# Fitting a nanobody to an ArsR regulatory protein

How does a binder grip helices that offer small, nonpolar side chains, with charged residues beside them and an extended tail beyond? It has to exclude water from the nonpolar surface without leaving a buried charge unpaired. That is the problem posed by this site on an ArsR regulatory protein from Actinomycetota.

Target sequence: MQPAAETARAVGDPNRLRIAAALLDGDELCVCDTAWVVGASQALVSHHLRQLRGAGVVTSRKDGRMVMYRLSERGRAVLSVLFNLEAEPVSEGADRV

Starting nanobody: QWQLVESGGGLVQAGGSLRLSCTASGFIFEELFMGWYRQTAGNEREWVALIVGDDYTRYADSVKGRFTISRDNAKNTVYLQMNSLKPEDTAVYYCTAYTFTDDGDVIQYWGQGTPVTVSS

Modelled complex:
């Protein structure tokens, strides 16, 4: 079983893809900030973030009363490949050794 | 050492079909994201298709509905079935593979290319 394949399938849903994209630049976001960025309700975003966490796309941590979400290392790498396919031909990820 | 070896290119009339193959060695094949790019003379390579695992596939808009990517893990091989070919599909087609390091970096590997010419 290939964990990267599970990540790719999870972001096949348009809402989950938009939510994952909001996290791509390395920042952590709570549900409310994520909802603001993607233009969706907090209930919808919270539902999808839990599904993304279950699929290993995101991780979470508590910061006081808030739950903060970020892309897992696997999630970041996969999304970097998926989002750079059409926008820039070639060389999406060989930036470090 | 690793290799990506393309085959199946050639000359075909518009409306025809070709199947490209790419055999990978020196990798844990099941872990690869694999895909195809193509390049016309004087231009940068452009993405064509991607396959992840057995059934997650993505295609460039210009080839959707005409091209199908698939893989055979037993043969360490990825295929690009190209149907309804058009002269604008003329290019050198490159197989590519992506691996992911433990720290989340991506390394992209390229084959040598197989030329495809679609005559009108």
């Amino acid at each position: 079983m290939q964990p990267a394949a599970e990540t790719a399938r999870a972001v096949g849903d348009p809402n989950r893809l938009r939510i994952a994209a909001a996290l791509l630049d390395g920042d952590e976001l709570c549900v409310c900030d994520t909802a603001w960025v993607v233009g969706a309700s907090q209930a919808l975003v919270s539902h999808h973030l839990r599904q993304l966490r279950g699929a290993g796309v995101v991780t979470s941590r508590k910061d006081g009363r808030m739950v903060m979400y970020r892309l897992s290392e696997r999630g970041r790498a996969v999304l970097s490949v998926l989002f750079n396919l059409e926008a820039e031909p070639v060389s999406e990820g060989a930036d470090r050794v | 050492q690793w290799q990506l070896v393309e085959s199946g290119g050639g000359l075909v009339q518009a409306g025809g079909s070709l199947r490209l193959s790419c055999t990978a060695s020196g990798f844990i094949f099941e872990e690869l994201f694999m895909g195809w790019y193509r390049q016309t003379a004087g231009n940068e390579r452009e993405w064509v298709a991607l396959i992840v695992g057995d059934d997650y596939t993505r295609y460039a808009d210009s080839v959707k509905g005409r091209f199908t990517i698939s893989r055979d893990n037993a043969k360490n091989t990825v295929y690009l079935q190209m149907n309804s070919l058009k002269p604008e599909d003329t290019a050198v087609y490159y197989c590519t593979a992506y691996t992911f390091t433990d720290d989340g970096d991506v390394i992209q590997y390229w084959g040598q290319g197989t030329p495809v010419t679609v005559s009108s």

All structures and binding effects here are computed with a model, not measured. Residues are numbered sequentially along each chain, not by an antibody scheme. Each step mutates the parent, meaning the best design so far.

## CDR2 and the target's N-terminal helix

Q: Is the binder mutation Val52Ile a gain, a loss or neutral for predicted binding?

A: Neutral, so the parent stays. The longer side chain moves from target Ala5 to Ala4 as the pose shifts. Binder Phe33 and Leu50 reach target Val81, while binder Glu30 and Glu31 lose backbone hydrogen bonds to target Gln2. The gains and losses may cancel.

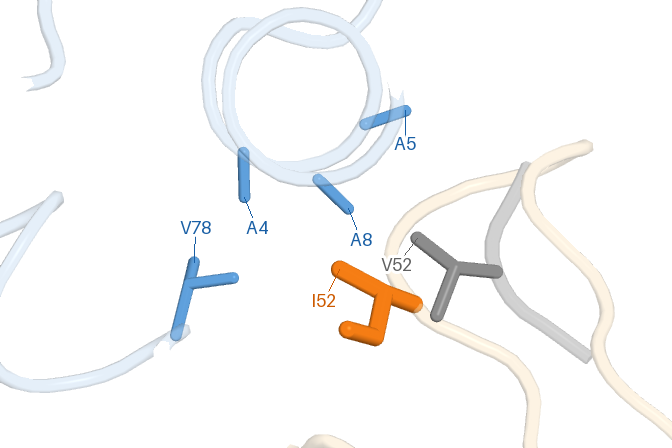
Val52Ile with target Ala4, Ala5, Ala8 and Val78, showing the old side chain in gray, the new in orange and the target's residues in blue. The close-ups each come from a single predicted structure, whose polar contacts are dashed; the text follows the consensus of the predictions, so the two can differ.

Q: Does Asp54Glu push the predicted affinity up or down?

A: Neither, it seems, and the parent stays. Aspartate only grazes target Arg9, and glutamate finds no lasting partner. The neighboring salt bridge from binder Asp55 to Arg9 also disappears, at no evident cost.

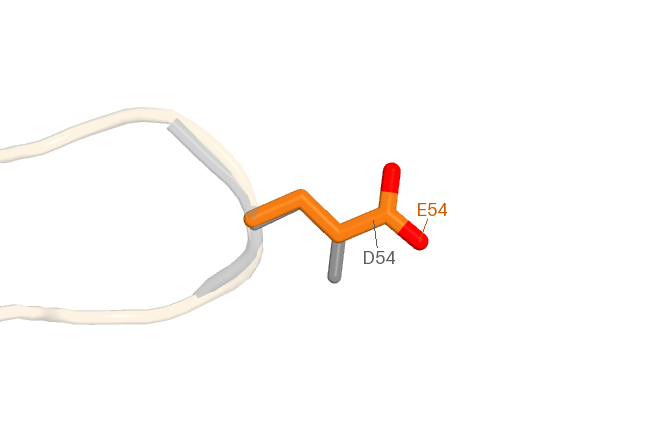
Asp54Glu, with the old binder laid onto the new pose and no target residue near enough to draw.

## CDR3 and the target's C-terminal helix

Q: What is the call on Val106Leu: keep, cut or indifferent?

A: Cut; predicted binding worsens. Valine rests against target Ala77 and Val81, whereas the leucine variant cannot be placed reliably. Both side chains are nonpolar, so length or branching may be the difficulty.

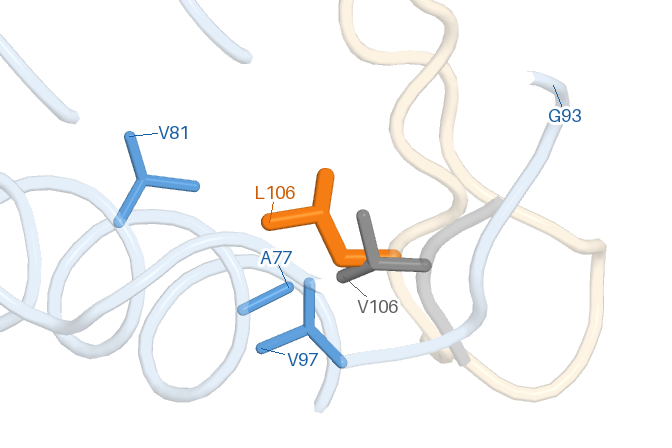
Val106Leu with target Ala77, Val81, Gly93 and Val97.

Q: Suppose Phe100Tyr is introduced. What happens to binding?

A: It is predicted to improve, and this variant becomes the parent. The ring keeps target Ala77 but exchanges Val78 and Val81 for Glu73 and Arg74, a polar setting that plausibly suits its new hydroxyl. Binder Phe33 and Leu50 take up contact with Val81, although the hydrogen bonds to target Gln2 are lost.

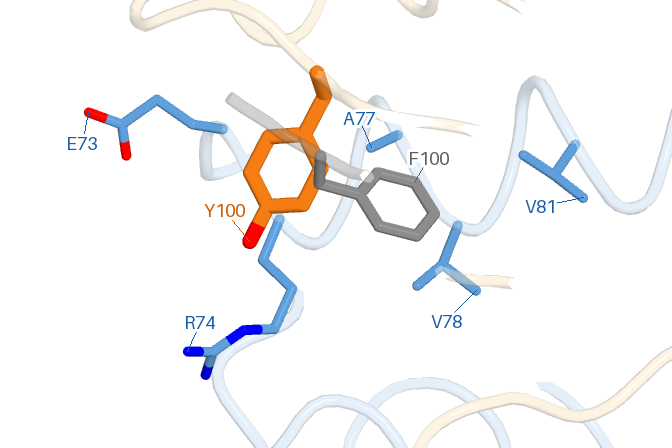
Phe100Tyr with target Glu73, Arg74, Ala77, Val78 and Val81.

## CDR2 and CDR3 across both helices

Q: Claim: Leu50Glu gives a better predicted binder than the parent. Agree or disagree?

A: Disagree; it is predicted to bind far worse and is dropped. Leucine covers target Val81 and Leu85, and with glutamate no dependable pose emerges. Burying a carboxylate against these hydrocarbon side chains would probably strip away its water with nothing in return.

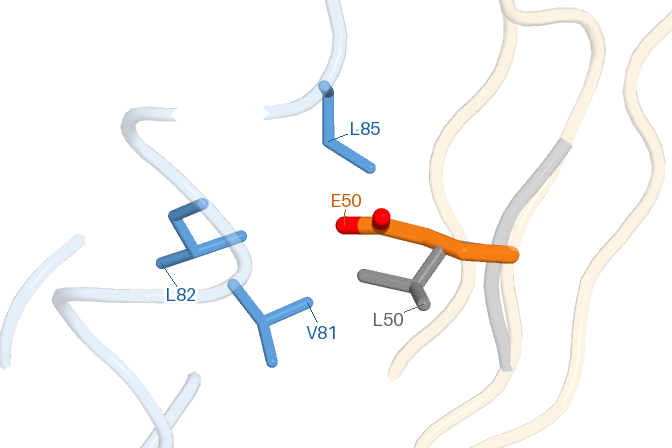
Leu50Glu laid onto the parent's pose, with target Val81, Leu82 and Leu85.

Q: How does Tyr56Gly affect the computed favorability of binding?

A: It falls steeply, so tyrosine stays. The ring lies across target Ala5, Ala8 and Arg9, and without it the binder's placement is uncertain. Glycine removes a broad packing surface and may also loosen CDR2.

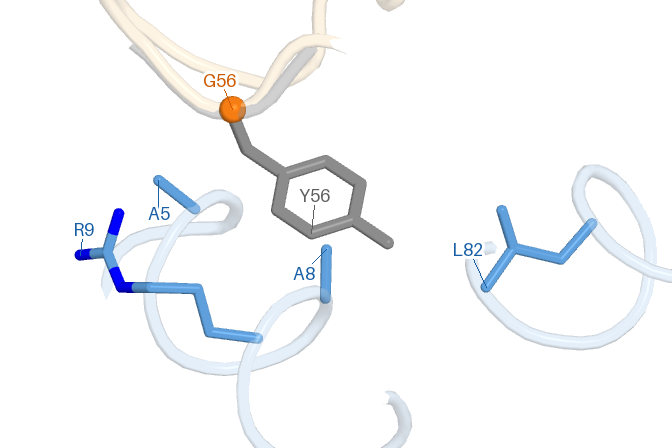
Tyr56Gly laid onto the parent's pose, with target Ala5, Ala8, Arg9 and Leu82.

Q: Does Tyr98Gly count as a gain, a loss or neutral?

A: A large predicted loss, and it is discarded. Tyrosine touches both Val81 in the target's helix and Val97 at the tip of its tail, while the glycine variant has no trustworthy pose. Removing the ring probably leaves a gap between these parts of the site.

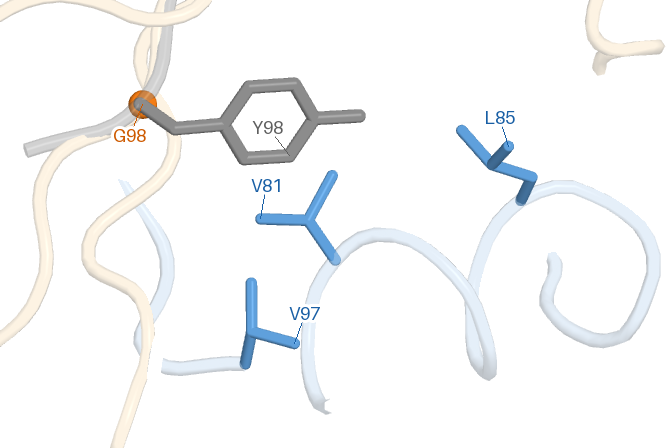
Tyr98Gly laid onto the parent's pose, with target Val81, Leu85 and Val97.

Q: In your opinion, does Tyr56Pro+Ile107Ala move affinity up or down?

A: Far down in the prediction, so neither mutation is kept. In the parent, Tyr56 covers target Ala5, Ala8 and Arg9, while Ile107 merely brushes target Ala94, Asp95 and Arg96. The variant's contacts are uncertain. Losing the ring is a plausible cause given Tyr56Gly, but this pair does not separate the two effects.

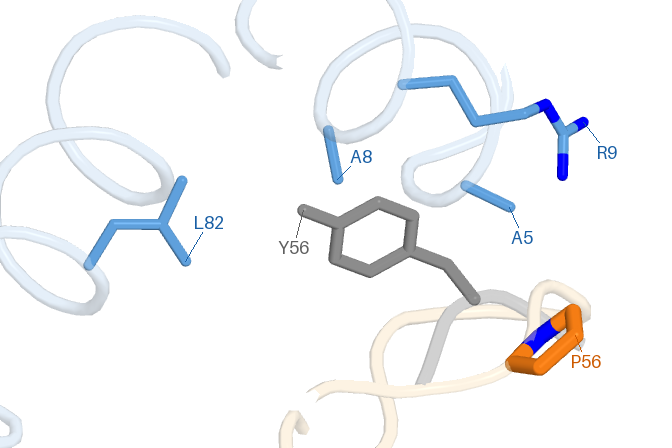
Tyr56Pro laid onto the parent's pose, with target Ala5, Ala8, Arg9 and Leu82.

Q: Keep, cut or indifferent: where does Tyr100Leu belong?

A: Cut; modelled binding weakens. Leucine holds target Ala77 but lets go of Glu73 and Arg74, suggesting that it lacks the reach or polarity for this end of the helix. Binder Phe33 also loses target Ala77, and binder Tyr56 loses target Ala5.

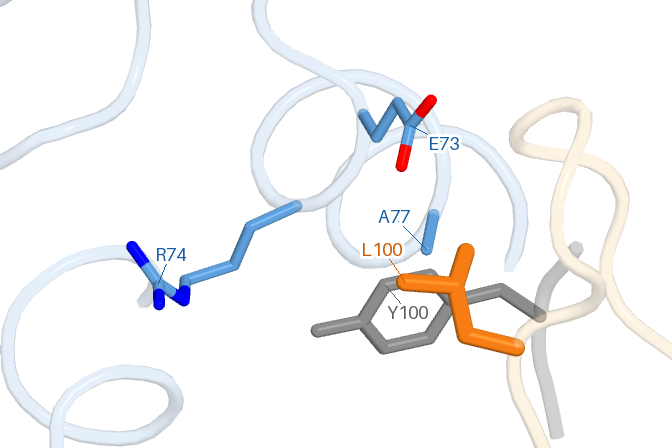
Tyr100Leu with target Glu73, Arg74 and Ala77.

## The rim of the interface

Q: If the binder carries Glu30Val+Ile107Thr, what is expected of its binding?

A: It is expected to improve, and both mutations pass into the new parent. Binder position 30 has no stable target contact before or after. Threonine gives up isoleucine's faint contact with target Ala94, Asp95 and Arg96, and binder Gln108 comes away from target Val97. These contacts do not explain the gain, and neither mutation can be credited alone.

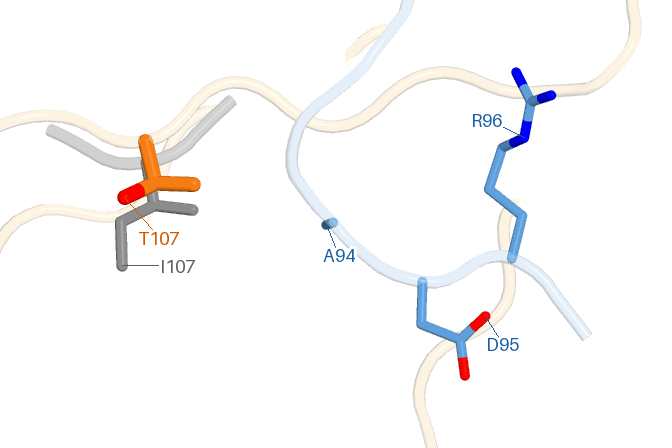
Ile107Thr with target Ala94, Asp95 and Arg96.

## The helical faces and their charged borders

Q: Claim: Asp55Gly+Tyr100Phe outdoes the parent in predicted binding. Do you agree?

A: Disagree; the prediction is far worse, and the parent stands. Glycine removes the salt bridge to target Arg9, while phenylalanine leaves target Glu73 and Arg74 for Val78 and Val81. The pose shifts, and binder Tyr37 trades its hydrogen bond with the backbone of target Leu85 for one with Asn84. This step alone cannot apportion the loss.

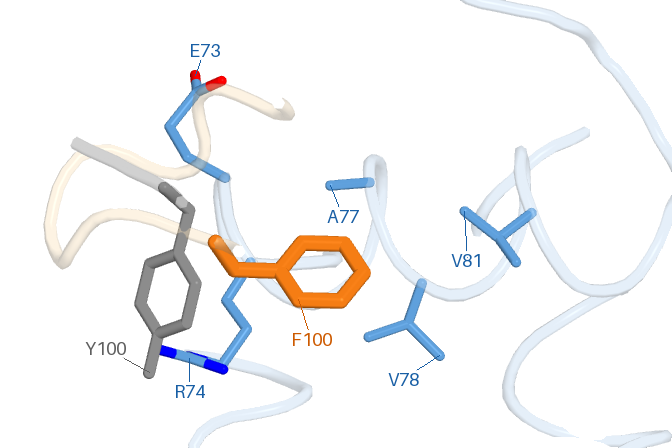
Tyr100Phe with target Glu73, Arg74, Ala77, Val78 and Val81.

Q: What does Val52Tyr+Tyr98Val do to the modelled favorability of binding?

A: It drops sharply, and the pair is rejected. The parent's Val52 sits against target Ala4 and Ala8, and its Tyr98 against target Val81, but the variant settles into no convincing arrangement. Crowding at position 52, a cavity at 98, or both could be responsible.

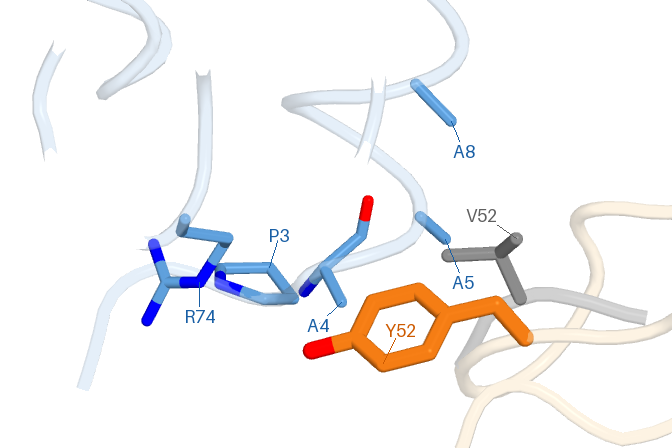
Val52Tyr laid onto the parent's pose, with target Pro3, Ala4, Ala5, Ala8 and Arg74.

Q: How would you label Asp102Arg: gain, loss or neutral?

A: A predicted loss, so aspartate remains. Aspartate scarcely meets target Glu73, whereas arginine lies against it, though without a salt bridge. Bringing opposite charges together looks helpful, so the contacts leave this outcome unexplained.

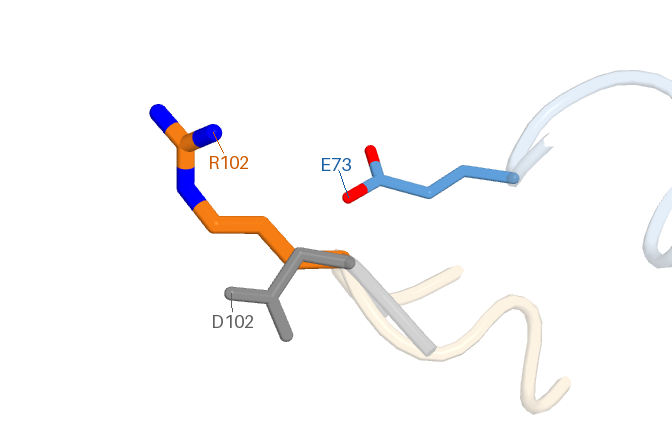
Asp102Arg with target Glu73.

Q: Which way does Tyr98Ser+Thr101Ala push the computed affinity?

A: Down, by a wide margin, and the parent is unchanged. Tyr98 rests on target Val81 and Thr101 only skims target Glu73; after the mutations, the pose is unreliable. The result fits a need for bulk at position 98, though Thr101Ala may contribute.

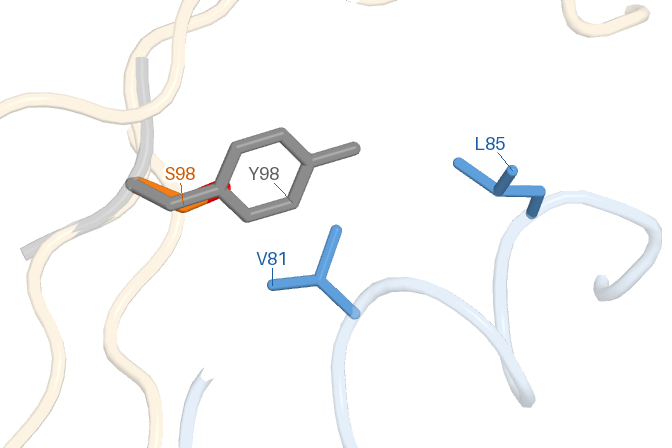
Tyr98Ser laid onto the parent's pose, with target Val81 and Leu85.

Q: What is the call on Tyr100Phe alone: keep, cut or indifferent?

A: Cut; predicted binding worsens. The ring abandons target Glu73 and Arg74 to lie among Ala4, Ala77, Val78 and Val81. As the pose shifts, binder Phe33 loses Ala77 and Val81, so the two rings may compete for that surface. The loss is smaller than with Asp55Gly added, suggesting that Asp55 helps through its charge or by steadying the loop.

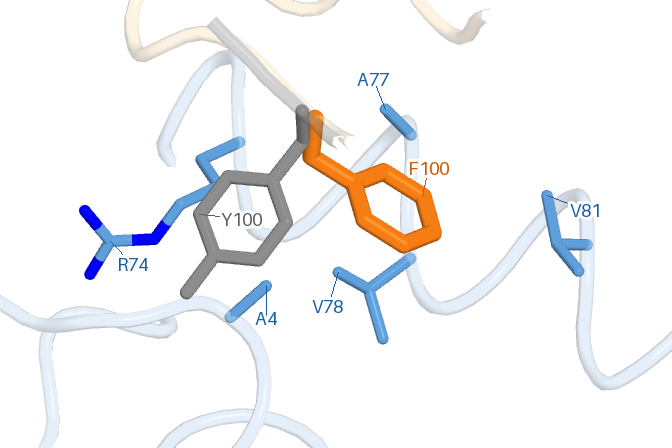
Tyr100Phe, with the old binder laid onto the new pose, beside target Ala4, Arg74, Ala77, Val78 and Val81.

Q: Suppose Val52Ile is made in the current parent. What happens to binding?

A: It is predicted to improve, and the mutation is kept. Isoleucine touches target Ala4 and Ala8 just as valine does, perhaps filling the space more snugly. The same mutation is neutral in the starting design, where valine meets target Ala5 instead, so its value appears to depend on the rest of the binder.

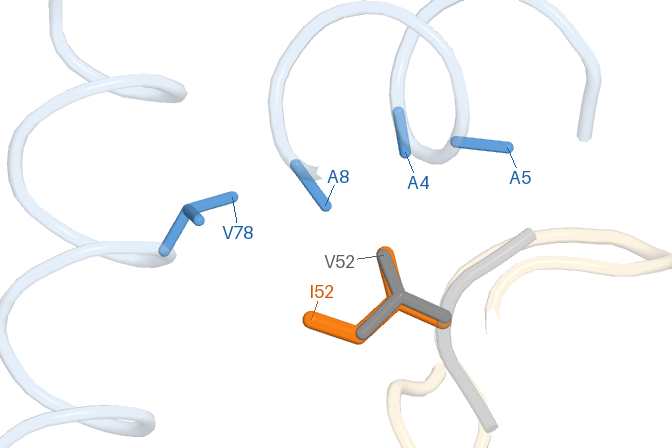
Val52Ile with target Ala4, Ala5, Ala8 and Val78.

## The whole interface

The best design carries Glu30Val+Val52Ile+Phe100Tyr+Ile107Thr. Its interface is modelled with confidence, and its predicted binding is far better than that of the start.

Final sequence: QWQLVESGGGLVQAGGSLRLSCTASGFIFVELFMGWYRQTAGNEREWVALIIGDDYTRYADSVKGRFTISRDNAKNTVYLQMNSLKPEDTAVYYCTAYTYTDDGDVTQYWGQGTPVTVSS

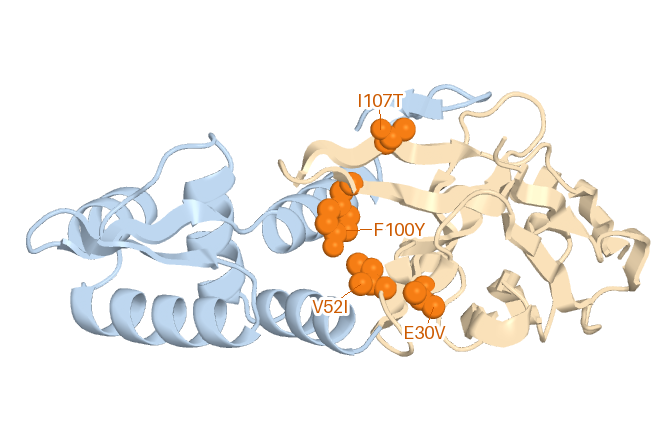
The final complex, with the target pale blue, the binder pale orange and side chains that differ from the start as orange spheres.

The predictions favor a close nonpolar cover over target Ala77, Val78, Val81 and Leu85, supplied by binder Phe33, Trp47, Leu50, Tyr98 and Val106. Beside target Glu73 and Arg74, they prefer tyrosine at binder position 100 to phenylalanine or leucine. On the N-terminal helix, they favor binder Ile52 and Tyr56 against the alanines, with Asp55 near target Arg9. Binder Val106, Gln108 and Trp110 also hydrogen-bond to the target's tail, though no step isolates those bonds.

The predictions argue against a negative charge at binder position 50, loss of the rings at 56 or 98, leucine at 106 and arginine at 102. Overall, they favor well-fitted nonpolar side chains at the center of this site, with polar groups kept to its borders.